The target is a HIRAN domain-containing protein from Gammaproteobacteria.

Target sequence: MEYSVIVAGTGFEGRQGRIRLAVKEGMEVKLVPEPNNPHDENAIAVYVTVRRWFTLFLTTDVHIGYIKKERAKFFTKKLREGGKILGAYVKSMYLELDHPRVSLIVETDW

Starting binder sequence: SRSERIVRILNRPIDRLLEARERTLGRMRRRGASPRAIRTADAIFVILLHILMRAENANRARIRAQ

This is the structural model for those sequences.
């Protein structure tokens, strides 16, 4: 099934710069649960993989935020029940705002 | 935990480094610096950013493993 989700925390603590540097529409993202997160046991971190930092052959996973809390709780429940996230990618971006908006498409086996 | 503290502490240096990169490269372009000089400066910033982001990622991985 496909879900449209919003990345939270994109403007927090200056993440705007890393998002502008690394994130492009259509890029593949990694979703990584953080069950030991002291602020939210359902937290799911969002990373983009940057493979070539200009003139260097470096691969860096860049943390850009978290799946929005309500959707993260739902996904965490499904993952605990044995579900799998099949893939995720950047759907759209609006970087010209004070708070960058990044939305994803997440594909699941449930 | 120590790993959670490290993750929080790294946000500010990473942000400052990204800002410094933008300002430095912008100034170099306005001053007519050569493309090679700009690429060299940018490579230094990218290496430093890579090091800091690797440290953040390693500590996030430790949090996941607890």
């Amino acid at each position: 099934m496909e879900y449209s989700v919003i990345v939270a925390g994109t403007g927090f603590e200056g993440r705007q710069g890393r998002i502008r540097l690394a994130v492009k529409e259509g890029m593949e993202v990694k979703l990584v649960p953080e069950p030991n997160n002291p602020h939210d046991e359902n937290a799911i971190a969002v990373y983009v993989t940057v493979r070539r930092w200009f003139t260097l052959f470096l691969t860096t996973d860049v943390h850009i935020g978290y799946i929005k809390k309500e959707r993260a709780k739902f996904f965490t429940k499904k993952l605990r029940e044995g579900g799998k996230i099949l893939g995720a990618y950047v759907k759209s971006m609006y970087l010209e705002l004070d708070h960058p908006r990044v939305s994803l498409i997440v594909e699941t086996d449930w | 935990s120590r790993s959670e503290r490290i993750v929080r502490i790294l946000n500010r240096p990473i942000d400052r480094l990204l800002e410094a990169r933008e300002r430095t490269l912008g100034r170099m372009r306005r001053r007519g610096a050569s493309p090679r000089a700009i690429r060299t400066a940018d490579a230094i910033f990218v290496i430093l950013l890579h090091i800091l982001m690797r440290a953040e990622n390693a500590n996030r991985a430790r949090i996941r493993a607890q």

All structures and binding outcomes here are computed predictions, not measurements.

## Step 1: Positions 4, 8 and 56

Is the binder predicted to bind the target better with Glu4Tyr+Arg8Gly+Glu56Gln?

Result: No, worse. Two mutations lie in the binder's first helix and one in its second. Neither this variant nor the starting design can be placed reliably on the target, so contacts cannot explain the difference. The starting design remains the reference, the best design so far.

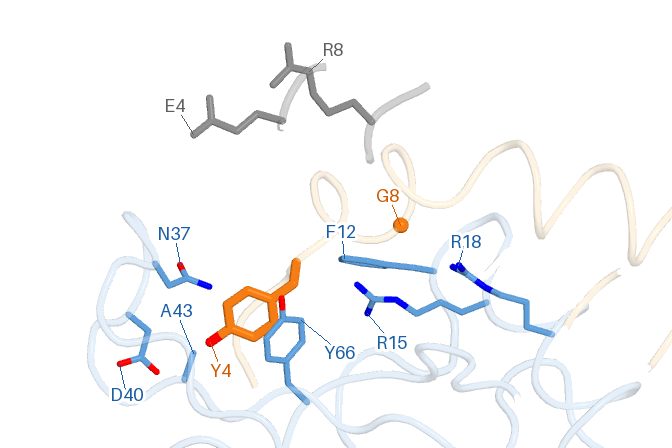
Glu4Tyr and Arg8Gly, with the old binder overlaid on the new pose, old side chains in gray, new ones in orange, and target residues including Phe12, Arg15 and Arg18 in blue. In every panel, a dashed line is a polar contact in that particular model; the description keeps to bonds found in a majority of the models.

## Step 2: Glycine at 56

If we swap in Glu56Gly, is the binder expected to hold the target any differently?

Result: Yes, its predicted hold weakens, and the mutation is dropped. Glycine tends to destabilize helices and might do so in the second helix, but there is no dependable pose to interpret.

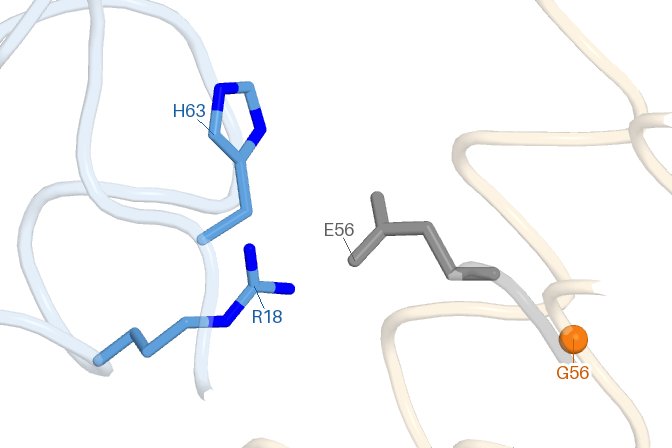
Glu56Gly with target Arg18 and His63.

## Step 3: Threonine at 46

Relative to the reference, is the Val46Thr variant a tighter or a looser binder in the predictions?

Result: Neither; predicted affinity about matches the reference. Threonine keeps valine's branched shape while adding a hydroxyl to the second helix. The binder's placement remains uncertain, and valine stays.

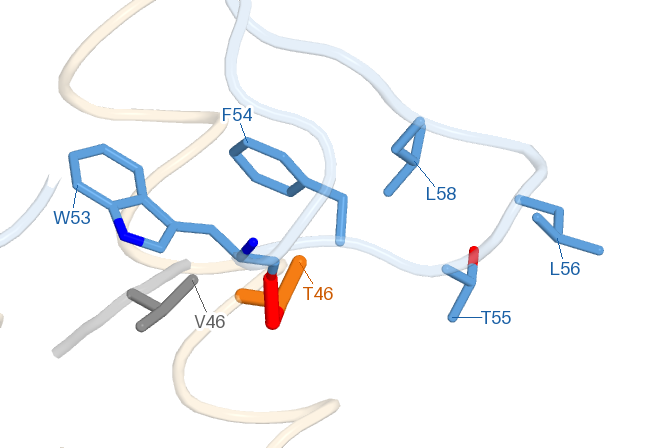
Val46Thr with target Trp53, Phe54, Thr55, Leu56 and Leu58.

## Step 4: Aspartate at 56

Would the Glu56Asp variant be preferred over the reference for engaging the target?

Result: No, the reference is predicted to bind better and is kept. Aspartate preserves the negative charge, so glutamate's longer reach or greater helix preference may matter. Without a reliable pose for either design, this is tentative.

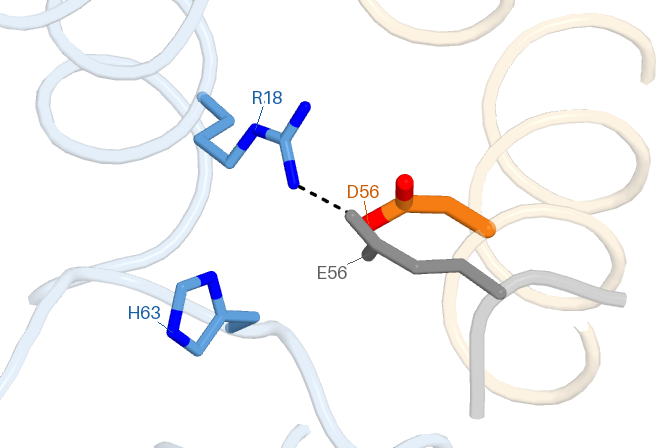
Glu56Asp with target Arg18 and His63.

## Step 5: Phenylalanine at 53

Does Met53Phe hurt the binder's predicted binding?

Result: No, it helps greatly. The binder now takes a well-defined position, with Phe53 on its second helix nestled against Arg18 and Leu21 of a target helix and Thr60 and Val62 of a target strand. A broad, rigid ring probably fills this space better than flexible methionine, covering the nonpolar parts of those side chains. This variant becomes the reference.

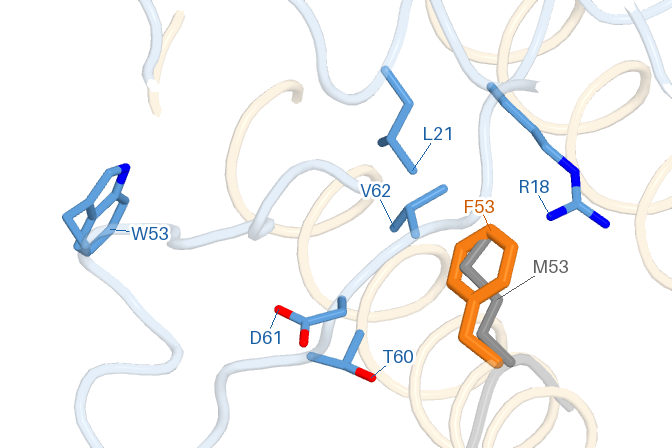
Met53Phe with target residues including Arg18, Leu21, Thr60 and Val62.

## Step 6: Positions 4, 53 and 66

Where do the predictions put Glu4Trp+Phe53Gln+Gln66Tyr: stronger binder, weaker binder, or no change?

Result: A much weaker predicted binder, with no trustworthy pose. In the reference, which stays, binder Glu4 only grazes target Pro38, and the backbone of binder Gln66 hydrogen-bonds to target Asn36. Trading the binder's Phe53 ring for a polar amide is a plausible cause, though the three mutations are not separated.

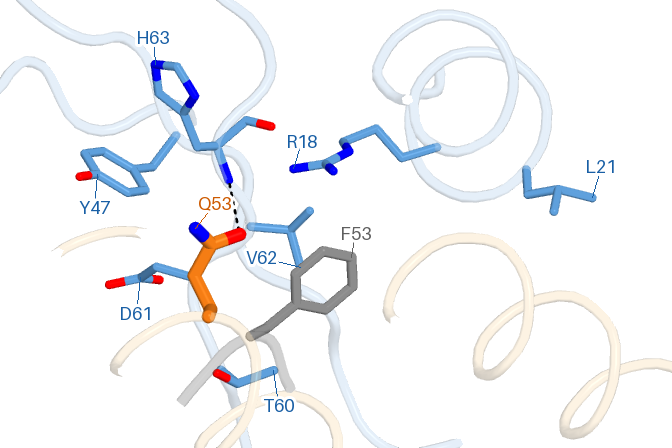
Phe53Gln with target residues including Arg18, Leu21, Thr60 and Val62.

## Step 7: Glutamate at 39

Is the binder predicted to bind the target better with Arg39Glu?

Result: No, far worse, so arginine stays. Neither side chain at this second-helix position contacts the target consistently. Elsewhere, binder Arg21, Ala43 and His50 lose their packing against target Leu21, Phe54 and Thr59, respectively. Binder His50 gains a hydrogen bond to target Thr60, and binder Arg60 meets target Tyr47. The charge reversal may act indirectly, through longer-range electrostatics or the seating of the helix.

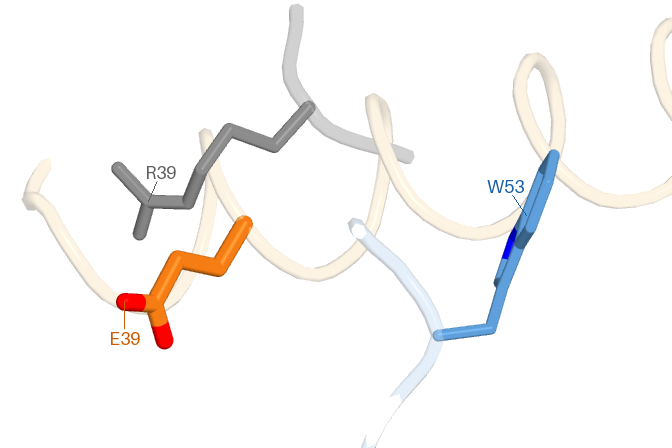
Arg39Glu with target Trp53.

## Step 8: Positions 49, 54 and 56

If we swap in Leu49Ile+Arg54Tyr+Glu56Val, does the binder's modelled hold change?

Result: Yes, its predicted hold is far weaker, and its placement becomes uncertain. In the reference, binder Leu49 brushes target Leu21, binder Arg54 hydrogen-bonds to the backbone of target Thr59, and binder Glu56 forms a salt bridge with target Arg18. Valine cannot keep that charge pair, which may contribute to the decline. None of the three is kept.

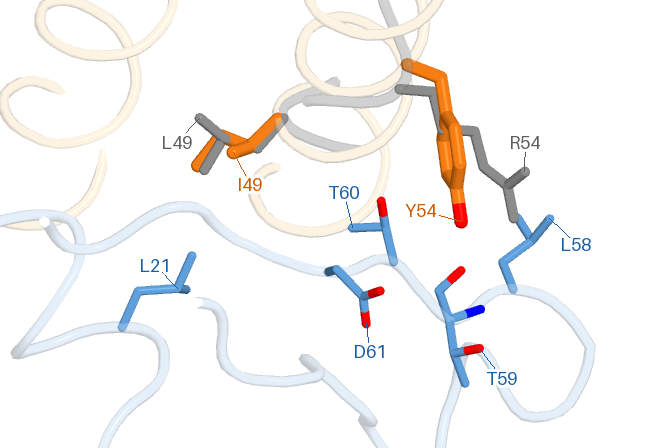
Arg54Tyr and Leu49Ile overlaid on the earlier pose, with target residues including Leu21 and Thr59.

## Step 9: Alanine at 15

Compared with the reference, is the Asp15Ala variant predicted to be a tighter or a looser binder?

Result: Much looser in the predictions, and it is set aside. Binder Asp15, in the first helix, makes only glancing contact with target Gly14, yet with alanine the binder has no settled position. So light a contact does not explain so large a loss.

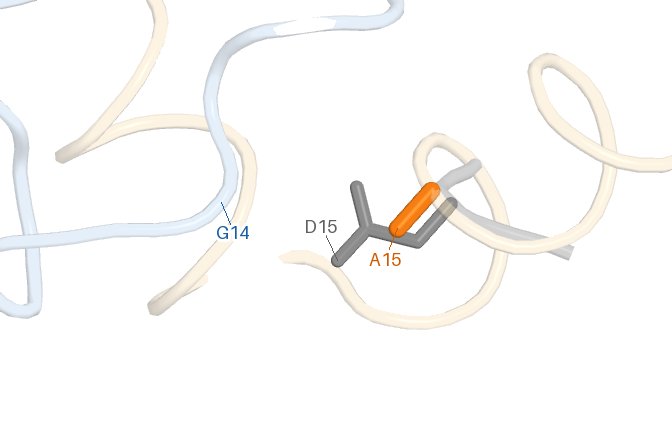
Asp15Ala overlaid on the earlier pose, with target Gly14.

## Step 10: Positions 43, 54 and 57

Would the Ala43Leu+Arg54Asn+Asn57Phe variant be preferred over the reference?

Result: No, the reference is predicted to bind far better and stays. Its Ala43 rests against target Phe54, its Arg54 bonds to the backbone of target Thr59, and its Asn57 hydrogen-bonds to target Thr60 and the backbone of target Asp61. The variant cannot be placed reliably. Leucine may crowd the interface, asparagine lacks arginine's reach, and phenylalanine cannot replace an amide's hydrogen bonds; any of these could contribute.

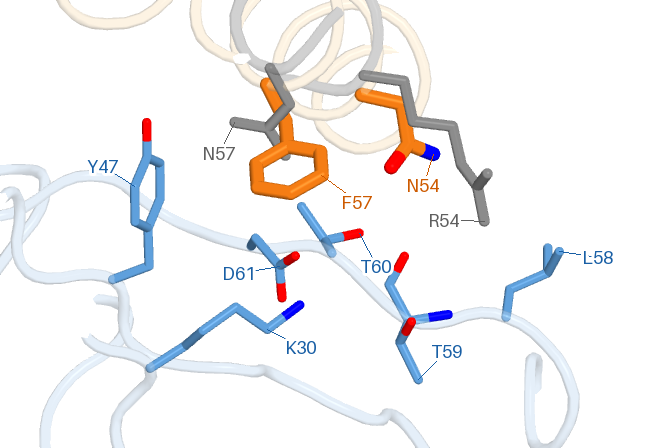
Asn57Phe and Arg54Asn with target residues including Thr59, Thr60 and Asp61.

## Step 11: Positions 43, 53 and 63

Does Ala43Pro+Phe53Met+Ile63Val hurt the binder's predicted binding?

Result: Yes, severely, and the variant is discarded. The pose becomes uncertain, as in the earlier designs with methionine at binder position 53. Proline may also distort the second helix where it meets target Phe54. Binder Ile63 only skims target Asn36, so shortening it seems a less likely cause.

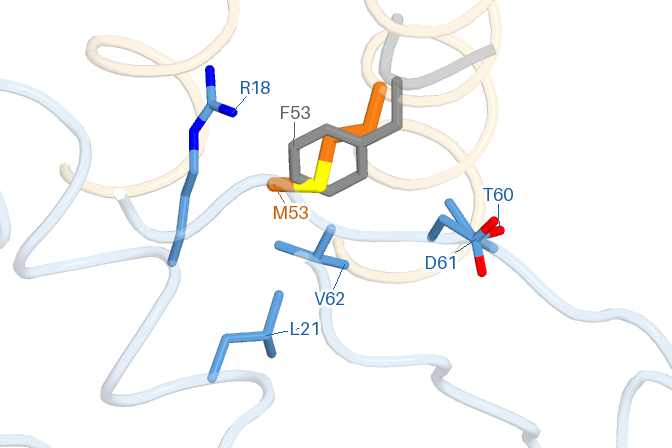
Phe53Met with target Arg18, Leu21, Thr60, Asp61 and Val62.

## Step 12: Positions 18, 50 and 53

Which prediction fits Leu18Ala+His50Met+Phe53Glu: stronger binder, weaker binder, or no change?

Result: Essentially no predicted change, so the reference stays. The pose shifts, however. Binder Ala18 keeps leucine's contacts with target Gly17 and Leu21 but loses target Arg18. Binder Met50 adds target Val50 and Thr55 to the stretch from Leu58 to Thr60 that histidine covers.

Binder Glu53 loses target Leu21 but still lies against target Arg18, Thr60 and Val62, and forms a salt bridge with that arginine. These gains may offset the missing ring, although no mutation is tested alone.

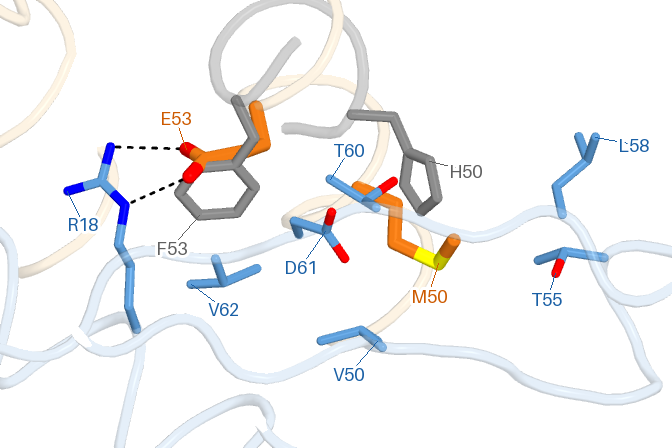
His50Met and Phe53Glu with target residues including Arg18, Val50, Thr55 and Thr60.

## Step 13: Valine at 41

Is the binder predicted to bind the target better with Ala41Val?

Result: Yes, better. Neither alanine nor valine at this second-helix position keeps in touch with the target, so direct contacts do not explain the gain. The larger nonpolar side chain might adjust the binder's own packing. The new reference carries Ala41Val+Met53Phe.

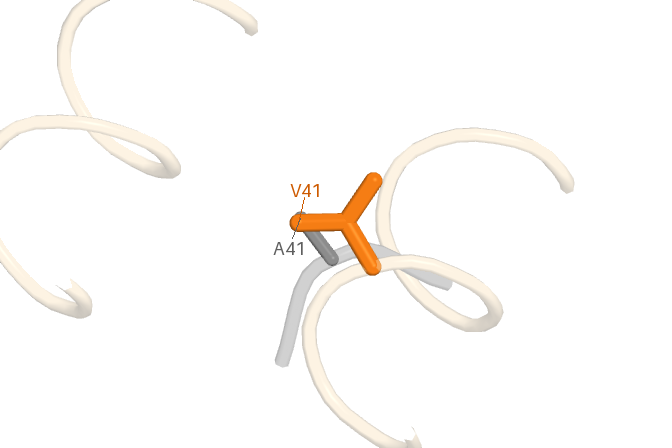
Ala41Val, with no target residue close enough to be drawn.

## Step 14: Glutamate at 39, with Val41

If we swap Arg39Glu into this reference, is the binder expected to hold on any differently?

Result: Yes, its predicted hold drops sharply. Binder Arg39 now lies against target Trp53, and arginine generally pairs well with aromatic rings. Glutamate loses that contact, and binder Glu22 loses its salt bridge with target Arg20. A new hydrogen bond from binder His50 to target Thr60 apparently cannot compensate. Arginine stays.

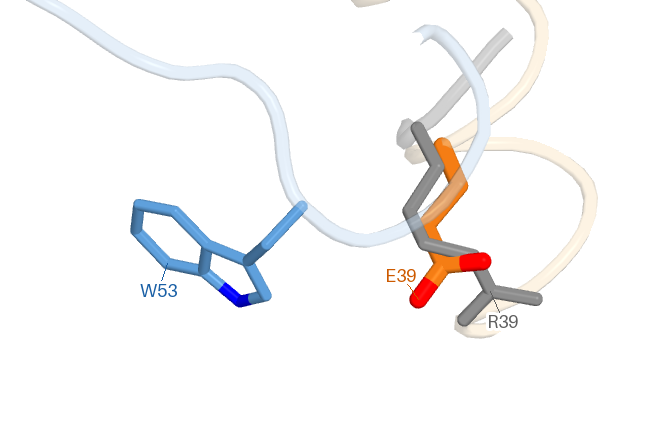
Arg39Glu with target Trp53.

## Step 15: Leucine at 53

Relative to the reference, is the Phe53Leu variant modelled as a tighter or a looser binder?

Result: Far looser in the predictions, so phenylalanine stays. Leucine still touches target Thr60 and Val62 on the strand but no longer reaches target Arg18 and Leu21 on the helix. Binder Leu18 also loses target Gly17. Being hydrophobic seems insufficient here: spanning strand and helix may be what counts, as both phenylalanine and the glutamate of step 12 do.

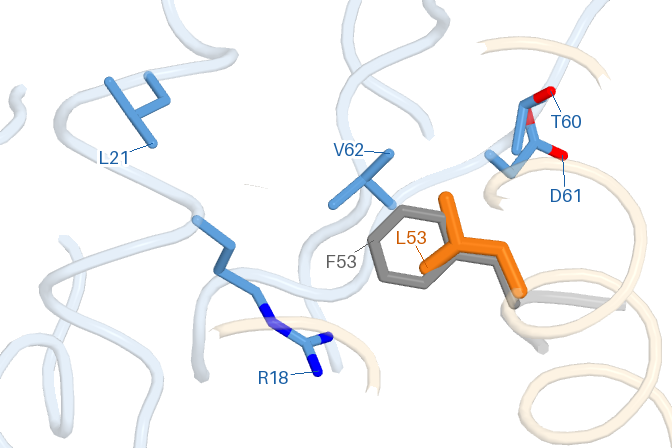
Phe53Leu with target Arg18, Leu21, Thr60, Asp61 and Val62.

## Step 16: Alanine at 15, with Val41

Would the Asp15Ala variant be preferred over the current reference?

Result: No, the reference is predicted to bind far better and is retained. Here binder Asp15 sits against target Glu13 and Gly14 and hydrogen-bonds to the glycine's backbone, despite the glutamate's like charge. Alanine removes both the repulsion and the bond, and the pose becomes unreliable. The bond may help position the first helix, though it cannot explain the similar loss in step 9.

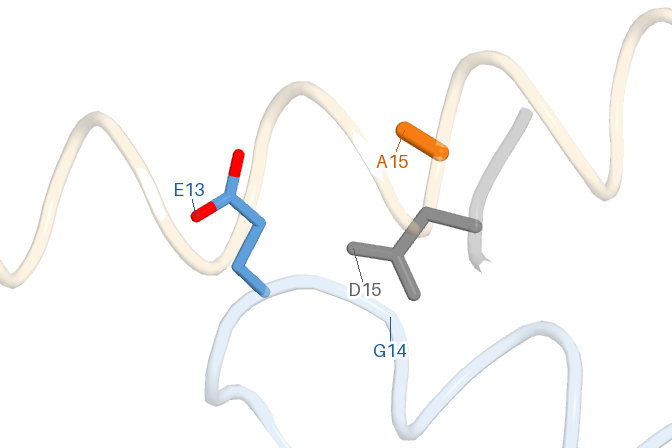
Asp15Ala overlaid on the earlier pose, with target Glu13 and Gly14.

## Step 17: Positions 15, 20 and 59

Does Asp15Ala+Ala20Ser+Asn59Gln hurt the binder's predicted binding?

Result: No, it helps, and all three mutations join the reference. Binder Ala15 gives up the bond to target Gly14 but rests against target Glu13 without charge repulsion. Hydrogen bonds appear from binder Asn11 to the backbone of target Glu13 and from binder His50 to target Thr60, while binder Glu22 loses its salt bridge with target Arg20.

Since Asp15Ala alone fares badly, one or both companion mutations appear to change its effect. Neither position has a lasting target contact before or after, so the mechanism is unclear.

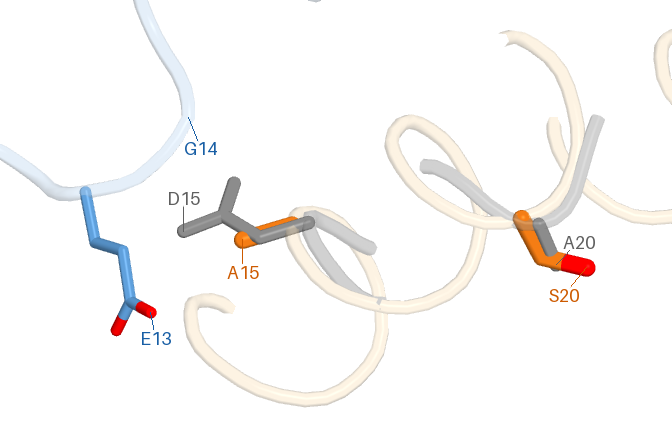
Asp15Ala and Ala20Ser with target Glu13 and Gly14.

## Step 18: Glutamate at 39, with Ala15

In this reference, does Arg39Glu give a stronger predicted binder, a weaker one, or no change?

Result: A much weaker predicted binder, so arginine stays. Binder Arg39 only brushes target Phe54 here, yet glutamate leaves the binder without a dependable pose. Large losses in three backgrounds suggest an effect of charge more than of any single contact.

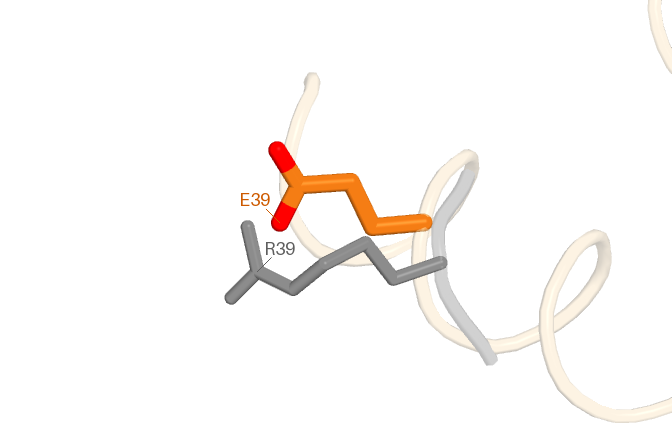
Arg39Glu overlaid on the earlier pose, with no target residue close enough to be drawn.

## Which design comes out best?

The step 17 design, carrying Asp15Ala+Ala20Ser+Ala41Val+Met53Phe+Asn59Gln, has a confidently modelled interface and is predicted to bind far better than the start.

Final binder sequence: SRSERIVRILNRPIARLLESRERTLGRMRRRGASPRAIRTVDAIFVILLHILFRAENAQRARIRAQ

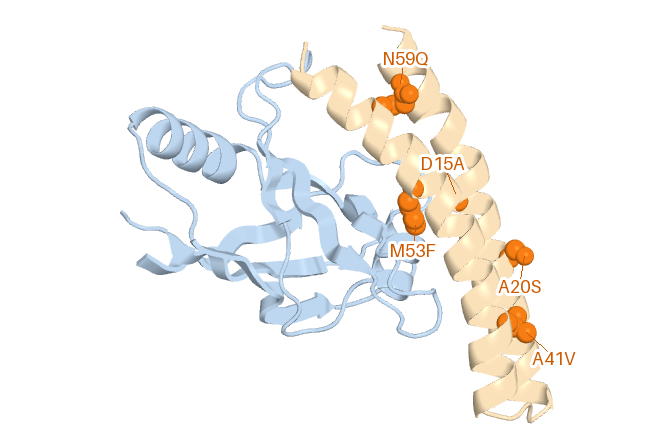
The whole final complex, with the target pale blue, the binder pale orange, and side chains that differ from the start as orange spheres.

## What does this target want from a binder?

The predictions most clearly favor phenylalanine at binder position 53, bridging target Arg18, Leu21, Thr60 and Val62. Nearby, they favor keeping binder Glu56 for its salt bridge to target Arg18. Polar binder residues His50 and Asn57 supply hydrogen bonds to target Thr60 and the Asp61 backbone.

Other modelled contacts are not tested individually in this pose. Nonpolar binder residues Leu18, Ala43 and Val46 meet target Leu21, Phe54 and Arg52, respectively. Binder Arg60 pairs with target Glu34 and hydrogen-bonds to target His63 and Tyr66, while binder Arg64 bonds to target Tyr47.

Away from these contacts, the predictions favor binder Val41 and Arg39, and favor binder Ala15 only in the combination with Ser20 and Gln59. They argue against giving the binder glutamate at 39, leucine or methionine at 53 and, less certainly, glycine or aspartate at 56.